# Tuning a minibinder against a BrnT family toxin

Target, a BrnT family toxin from Alphaproteobacteria: MEFEWDSDKNDETLQKRGFDFVFAALIFGGETIEAEDARRDYGETRMRALGEAEGSILVVVYTDREDARRIISARAASRKERRQWQSRG

Starting binder, 71 residues: EIIMSLSELINKFLEKVKKTRSLDELREEYSKFFKEVLRQNGGVFSNFEDIKQIHEAYKKGLKMLEEILNQ

Backbone model:
Amino acid sequence: MEFEWDSDKNDETLQKRGFDFVFAALIFGGETIEAEDARRDYGETRMRALGEAEGSILVVVYTDREDARRIISARAASRKERRQWQSRG
Amino acid sequence: EIIMSLSELINKFLEKVKKTRSLDELREEYSKFFKEVLRQNGGVFSNFEDIKQIHEAYKKGLKMLEEILNQ
Repeated sequence: MEFEWDSDKNDETLQKRGFDFVFAALIFGGETIEAEDARRDYGETRMRALGEAEGSILVVVYTDREDARRIISARAASRKERRQWQSRG
Repeated sequence: EIIMSLSELINKFLEKVKKTRSLDELREEYSKFFKEVLRQNGGVFSNFEDIKQIHEAYKKGLKMLEEILNQ
């Protein structure tokens, strides 16, 4: 699977949150809980993926393009989202 | 004009880290490093294994900076 992102957005994420989209992409090496992100009409299909990278539970917003998965944003999971992850059985 | 391998780009980054004195300086060098990886790969990361290597390089850089700051 190939990945892409806006490198300025990635720099912002690293500076503000202490991790970047390189780290966030690691969640896709394992199980994820995903849903369409329909909070706005983005003009493209966006997905929210809940997953784990090195002990951190993250939410990654992405869209699939013809040649790559484009990571749009990434953040730490909320308390509620971590509970969802823990009960995913 | 010469395309560098991921391993060569990682080594170049880690050599730059040896001269850094703060987390901000390390993050600037890391940003230059992953932007060059993207540029040489046409704007995409080609596989998940490369993602893991880039992340491991960043972690190694952080450990090196910690050692530098601890004398």

The site runs from the target's N-terminal strand (Glu2, Phe3) and nearby Trp5, along a helix bearing Asp11 and Leu14, past Asp20 to a hydrophobic helix carrying Val22, Ala25, Leu26 and Phe28. The binder lays its second helix against Asp11 and Leu14 and its third against the hydrophobic helix, while the loop between them meets the strand.

All the complexes here are computer models, and the binding outcomes are predicted from them rather than measured. Each candidate adds one mutation to the baseline, the best design up to that point.

## 1. Serine 46 to lysine

Changing serine 46 to lysine raises predicted affinity. The serine, in the binder's loop, only grazes target Met1 and Glu2, whereas the longer, positively charged lysine forms a salt bridge with Glu2. That charge pairing probably accounts for the gain, and Lys46 enters the baseline.

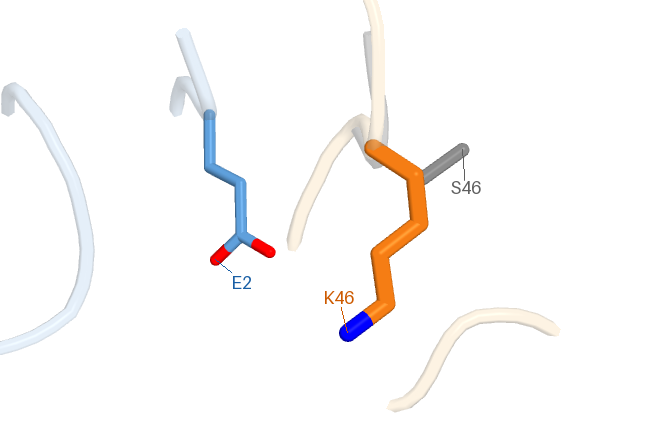
Serine 46 to lysine beside target Glu2, with the old side chain gray, the new one orange and the target residue blue. Throughout, dashed lines are the polar contacts of just the one model drawn; a bond that most other predictions lack is treated as absent in the text.

## 2. Tyrosine 58 to isoleucine

Predicted affinity is far lower with tyrosine 58 to isoleucine. The tyrosine reaches from the third helix to target Leu14, and after the mutation the binder cannot be placed reliably. A shorter, beta-branched side chain may fit poorly here, though there is no dependable structure to confirm it.

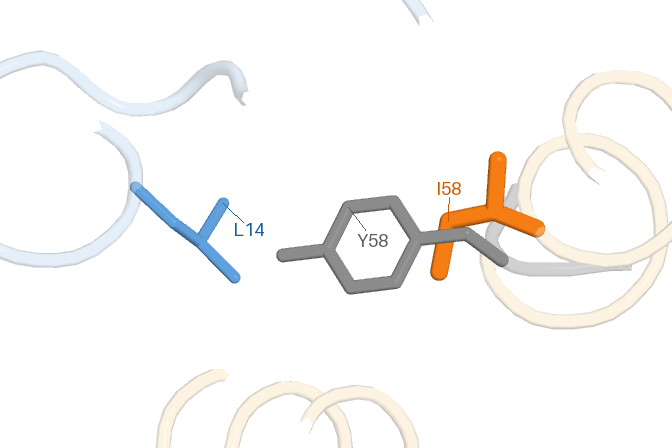
Tyrosine 58 to isoleucine, with target Leu14.

## 3. Isoleucine 54 to glutamate

Mutating isoleucine 54 to glutamate lowers predicted affinity. This third-helix isoleucine rests against target Val22, while the glutamate candidate yields no trustworthy complex. The likely cost is pressing a carboxylate, which needs water or a polar partner, against a nonpolar surface.

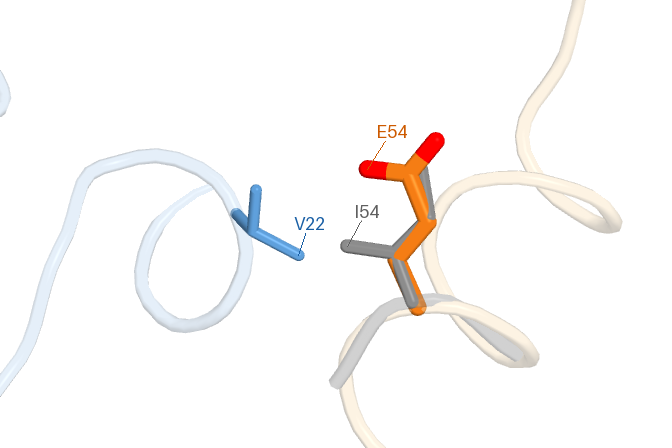
Isoleucine 54 to glutamate, next to target Val22.

## 4. Phenylalanine 48 to valine

Phenylalanine 48 to valine gives lower predicted affinity. From the start of the third helix, the ring covers target Leu26, Phe28 and Gly29; valine meets Phe3 instead. Binder Ile51 and Lys52 pick up target Leu26, and binder Val44 meets target Glu2, but these contacts apparently cannot replace the broad aromatic face.

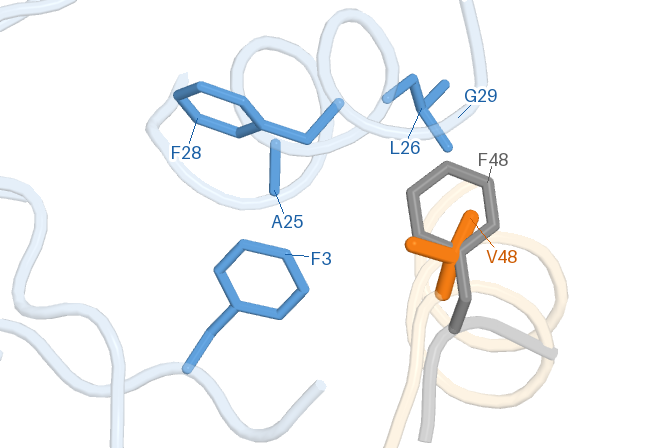
Phenylalanine 48 to valine among target Phe3, Ala25, Leu26, Phe28 and Gly29.

## 5. Isoleucine 51 to threonine

With isoleucine 51 to threonine, predicted affinity falls sharply. The isoleucine projects from the third helix into a patch formed by target Phe3, Val22 and Ala25, and the mutant's binding position is uncertain. Threonine keeps the branching but is smaller and carries a hydroxyl, suggesting that this patch needs nonpolar bulk.

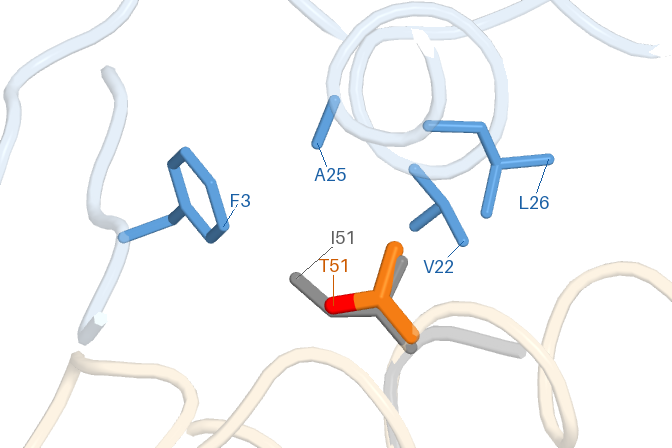
Isoleucine 51 to threonine, with target Phe3, Val22, Ala25 and Leu26.

## 6. Histidine 55 to asparagine

Histidine 55 to asparagine leaves predicted affinity about the same. On the third helix, either residue lies against target Leu26 and hydrogen-bonds to target Glu54. Asparagine gives up target Phe23, while binder Phe45 gains packing with target Phe3. The histidine ring seems dispensable, but without an improvement the baseline keeps it.

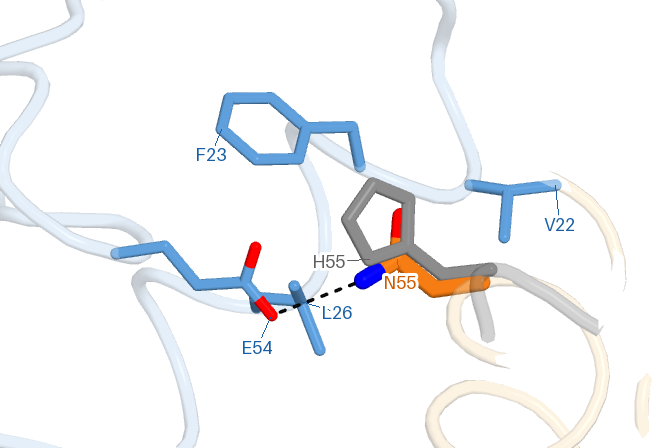
Histidine 55 to asparagine near target Val22, Phe23, Leu26 and Glu54.

## 7. Phenylalanine 45 to valine

Predicted affinity is far higher with phenylalanine 45 to valine. Both loop residues make a backbone hydrogen bond to target Phe3 and lean on Trp5, so the differences lie elsewhere. Binder Phe34 moves from target Asn10 to Trp5 and Val22, binder Val44 gains target Glu2, and binder Lys35 leaves target Ser7. The smaller side chain may let the loop and second helix seat better. Val45 is carried forward.

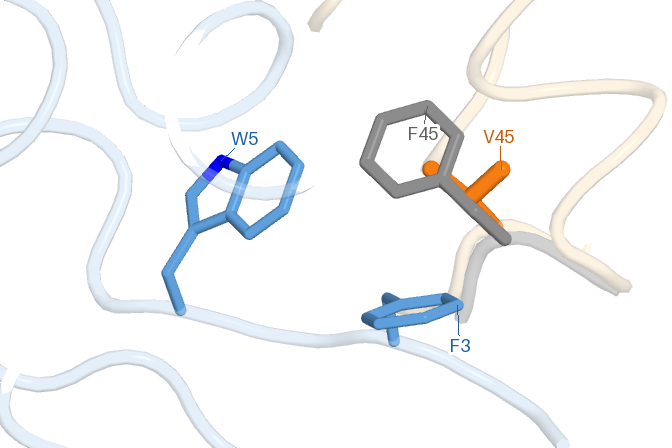
Phenylalanine 45 to valine, with target Phe3 and Trp5.

## 8. Asparagine 47 to aspartate

Asparagine 47 to aspartate makes little difference to predicted affinity and is not kept. Either loop residue only skims target Met1 and Phe3, which may be why the added negative charge is tolerated.

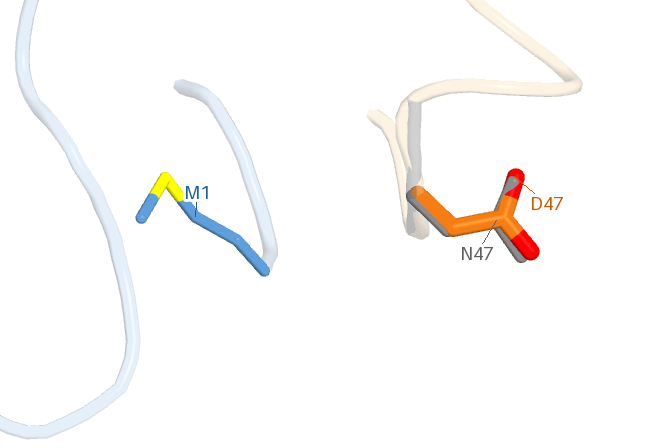
Asparagine 47 to aspartate beside target Met1.

## 9. Lysine 52 to aspartate

Changing lysine 52 to aspartate makes predicted affinity much lower. Both residues merely brush target Leu26, and although binder Phe48 loses target Phe28, the contacts hardly explain so large a drop. Reversing the charge may be unfavorable near an acidic site, and aspartate, a poor helix former, could also weaken the third helix.

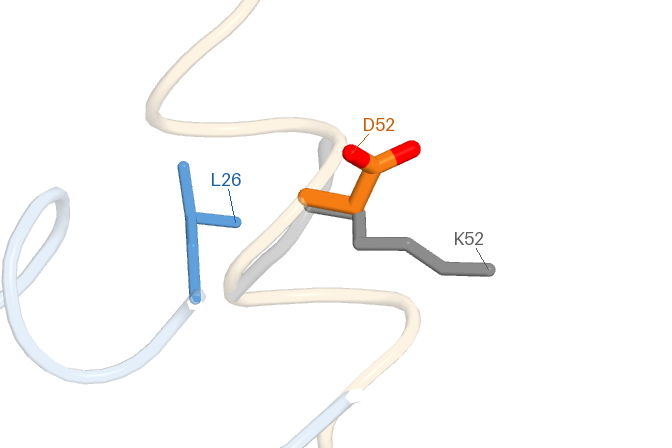
Lysine 52 to aspartate, with target Leu26.

## 10. Serine 31 to phenylalanine

Serine 31 to phenylalanine lowers predicted affinity. The serine, on the second helix, hydrogen-bonds to target Asp11; the ring instead lies across Asp11 and Leu14. The extra packing presumably fails to pay for covering a carboxylate and removing its partner.

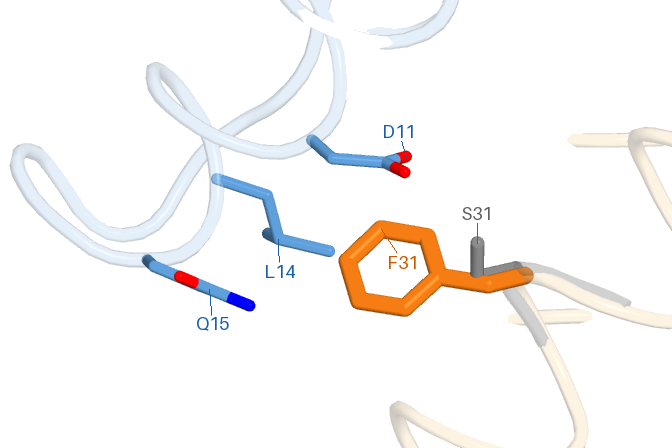
Serine 31 to phenylalanine near target Asp11, Leu14 and Gln15.

## 11. Isoleucine 51 to leucine

Predicted affinity holds steady with isoleucine 51 to leucine. In this baseline the isoleucine contacts target Phe3, Trp5 and Ala25, and leucine retains these and adds Val22. Meanwhile, binder Phe48 and His55 lose packing with target Phe28 and Glu54, respectively. Set beside threonine, this suggests that hydrophobic bulk matters more than exact shape. Ile51 stays.

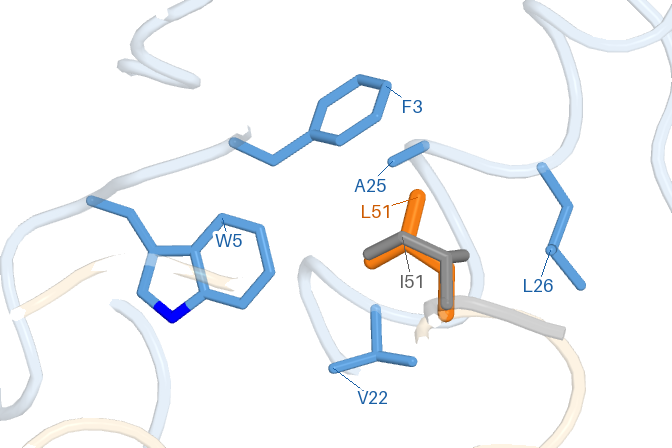
Isoleucine 51 to leucine among target Phe3, Trp5, Val22, Ala25 and Leu26.

## 12. Lysine 46 to asparagine

Lysine 46 to asparagine gives far lower predicted affinity. In the current baseline's model, lysine makes only glancing contact with target Met1 and Glu2, as does its replacement. Binder Phe48 loses target Phe28, but that also happens without penalty in candidate 11. A likelier cause is lost attraction to Glu2, which can act even without a close salt bridge.

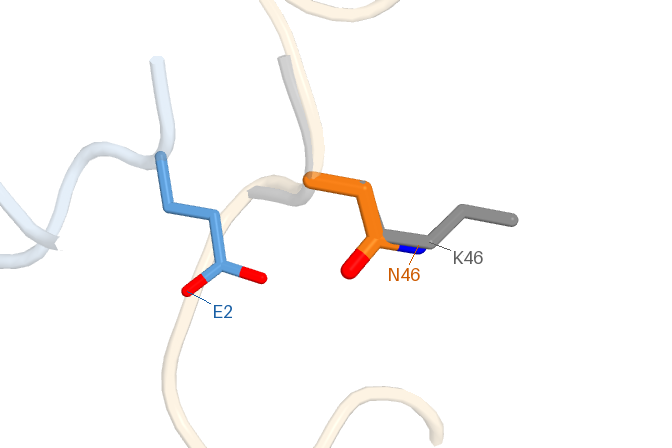
Lysine 46 to asparagine beside target Glu2.

## 13. Lysine 46 to phenylalanine

Predicted affinity drops steeply with lysine 46 to phenylalanine. Where lysine sits at the fringe, phenylalanine takes over binder Val45's backbone bond to target Phe3 and its contact with Trp5. Val45 in turn displaces binder Val44 at target Glu2, so the loop slips by one residue. New hydrogen bonds from binder Arg27 and Phe48 to the backbones of target Gly18 and Met1, respectively, seem unable to offset the slip or the missing charge.

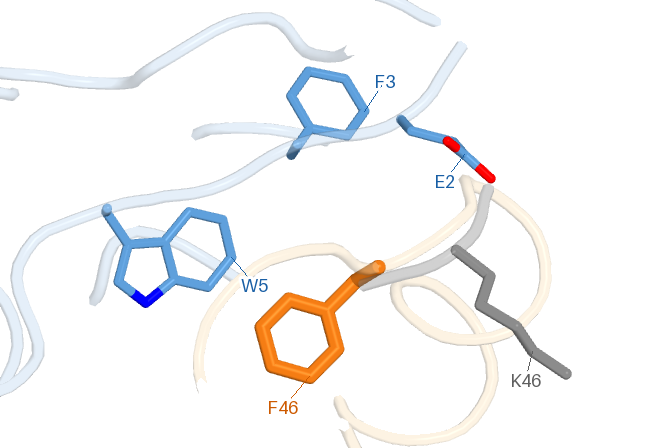
Lysine 46 to phenylalanine, with target Glu2, Phe3 and Trp5.

## 14. Phenylalanine 34 to lysine

Phenylalanine 34 to lysine yields higher predicted affinity. This second-helix position trades packing against target Trp5 and Val22 for a salt bridge with Asp20. Binder Leu38 now covers Trp5, and binder Lys35 regains target Ser7. The binder thus appears to gain a charge pair while a neighbor takes on some of the ring's work. Lys34 joins the baseline.

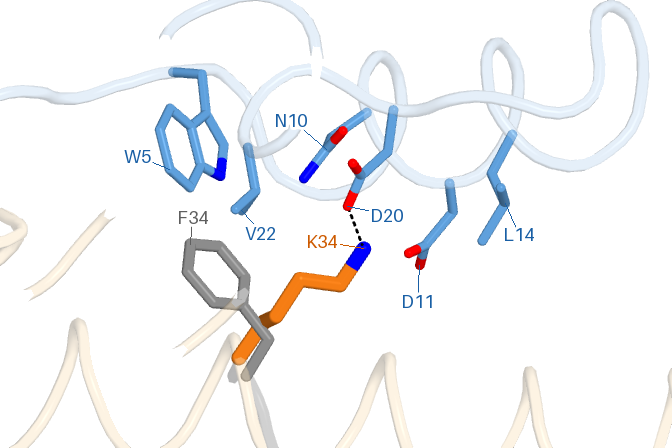
Phenylalanine 34 to lysine among target Trp5, Asn10, Asp11, Leu14, Asp20 and Val22.

## 15. Serine 31 to asparagine

With serine 31 to asparagine, predicted affinity is essentially unchanged. Asparagine touches target Asp11 without serine's hydrogen bond, and binder Lys34 gains contact with target Val22. That bond therefore looks optional, and the earlier phenylalanine penalty may owe more to size or hydrophobicity. The baseline retains serine.

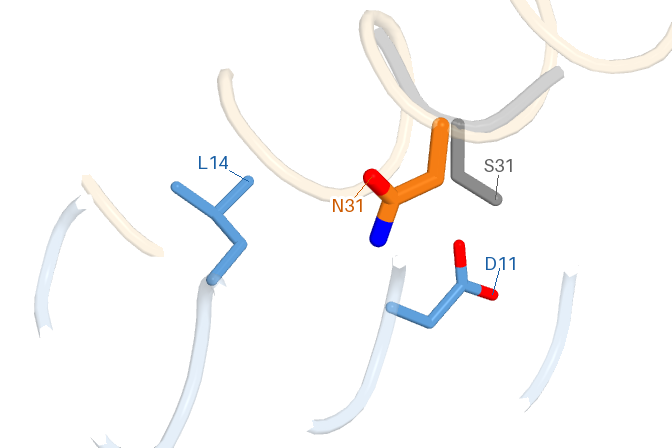
Serine 31 to asparagine, with target Asp11 and Leu14.

## 16. Lysine 46 to valine

Mutating lysine 46 to valine lowers predicted affinity. Unlike the peripheral lysine, valine takes the backbone bond to target Phe3. Binder Val45 leaves target Trp5 to replace binder Val44 at target Glu2, and binder Phe48 makes a backbone bond to target Met1. The loop has slipped again, but asparagine fares badly without slipping, so lost positive charge is the more plausible common cause.

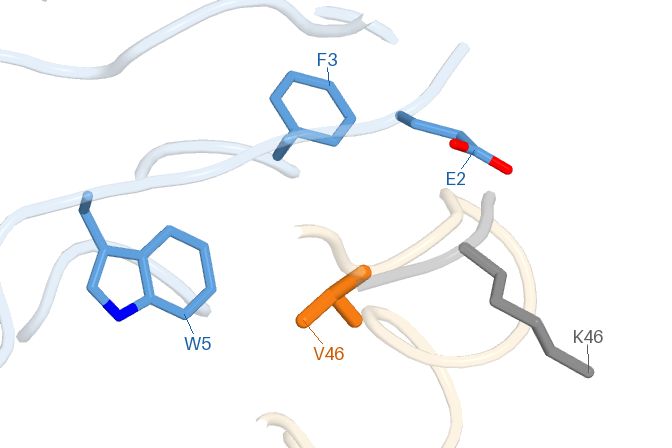
Lysine 46 to valine near target Glu2, Phe3 and Trp5.

## 17. Arginine 27 to isoleucine

Predicted affinity hardly moves with arginine 27 to isoleucine. Both side chains reach from the second helix to target Leu14, suggesting that arginine contributes through its aliphatic stem more than its charge. Arg27 remains.

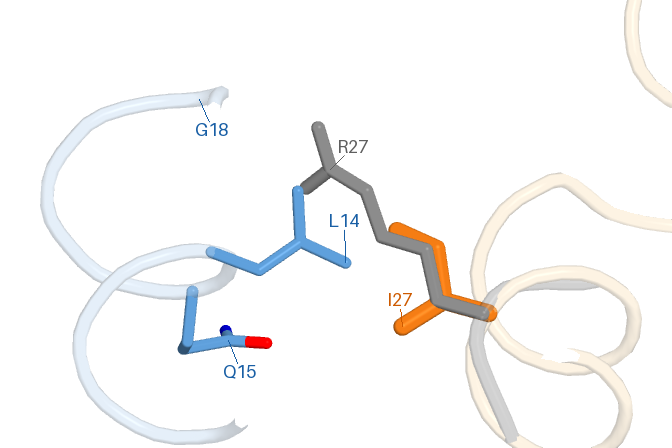
Arginine 27 to isoleucine, with target Leu14, Gln15 and Gly18.

## 18. Tyrosine 58 to glutamine

Tyrosine 58 to glutamine leaves predicted affinity about level and is not adopted. Tyrosine now only grazes target Leu14, as does glutamine, so the ring seems unnecessary. Flexible glutamine may suit the helix better than isoleucine, although the two are tested on different baselines.

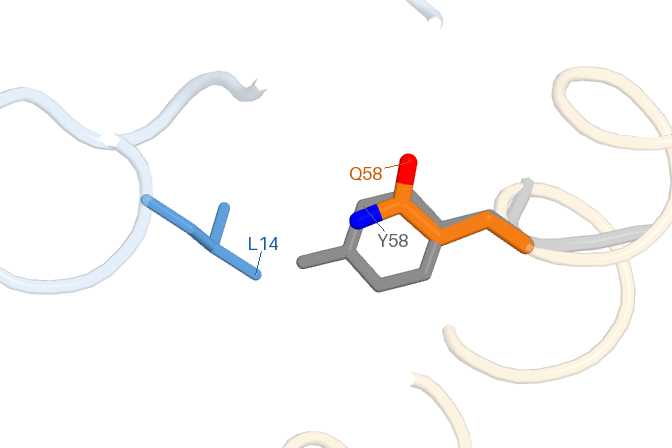
Tyrosine 58 to glutamine beside target Leu14.

## The resulting design

The best design is candidate 14, which combines serine 46 to lysine, phenylalanine 45 to valine and phenylalanine 34 to lysine. Its predicted affinity is far higher than the starting binder's, and its interface is modeled with confidence.

Final sequence: EIIMSLSELINKFLEKVKKTRSLDELREEYSKFKKEVLRQNGGVVKNFEDIKQIHEAYKKGLKMLEEILNQ

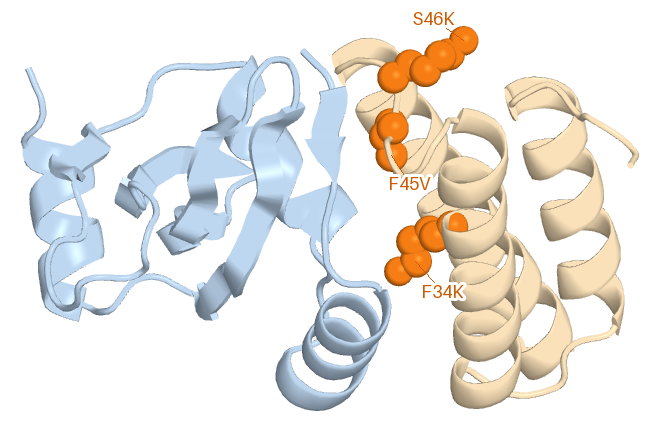
The final complex, with the target pale blue, the binder pale orange and the side chains that differ from the start as orange spheres.

## What this target wants from a binder

The predictions favor a hydrophobic center on the binder's third helix. That means a broad ring at position 48 over target Leu26, Phe28 and Gly29, isoleucine or leucine at 51 against target Phe3, Trp5 and Ala25, and a nonpolar residue at 54 on target Val22. In the loop, they prefer compact valine to phenylalanine at 45, with its backbone bonded to target Phe3.

Around that center, they favor well-placed positive charge: lysine at binder position 34 for target Asp20, at 46 near target Glu2, and at 52 in preference to aspartate. Binder Lys35 and Lys59 also form modeled salt bridges, to target Asp11 and Glu54, though neither is varied here. Binder position 31 suits a small polar residue, while 27, 47, 55 and 58 each tolerate an alternative.

The models disfavor shrinking binder Phe48, putting polar groups at 51 or 54, a bulky ring at 31, and isoleucine at 58. They also argue against giving up the lysines at 46 and 52, which matter far more to predicted affinity than their light contacts would suggest.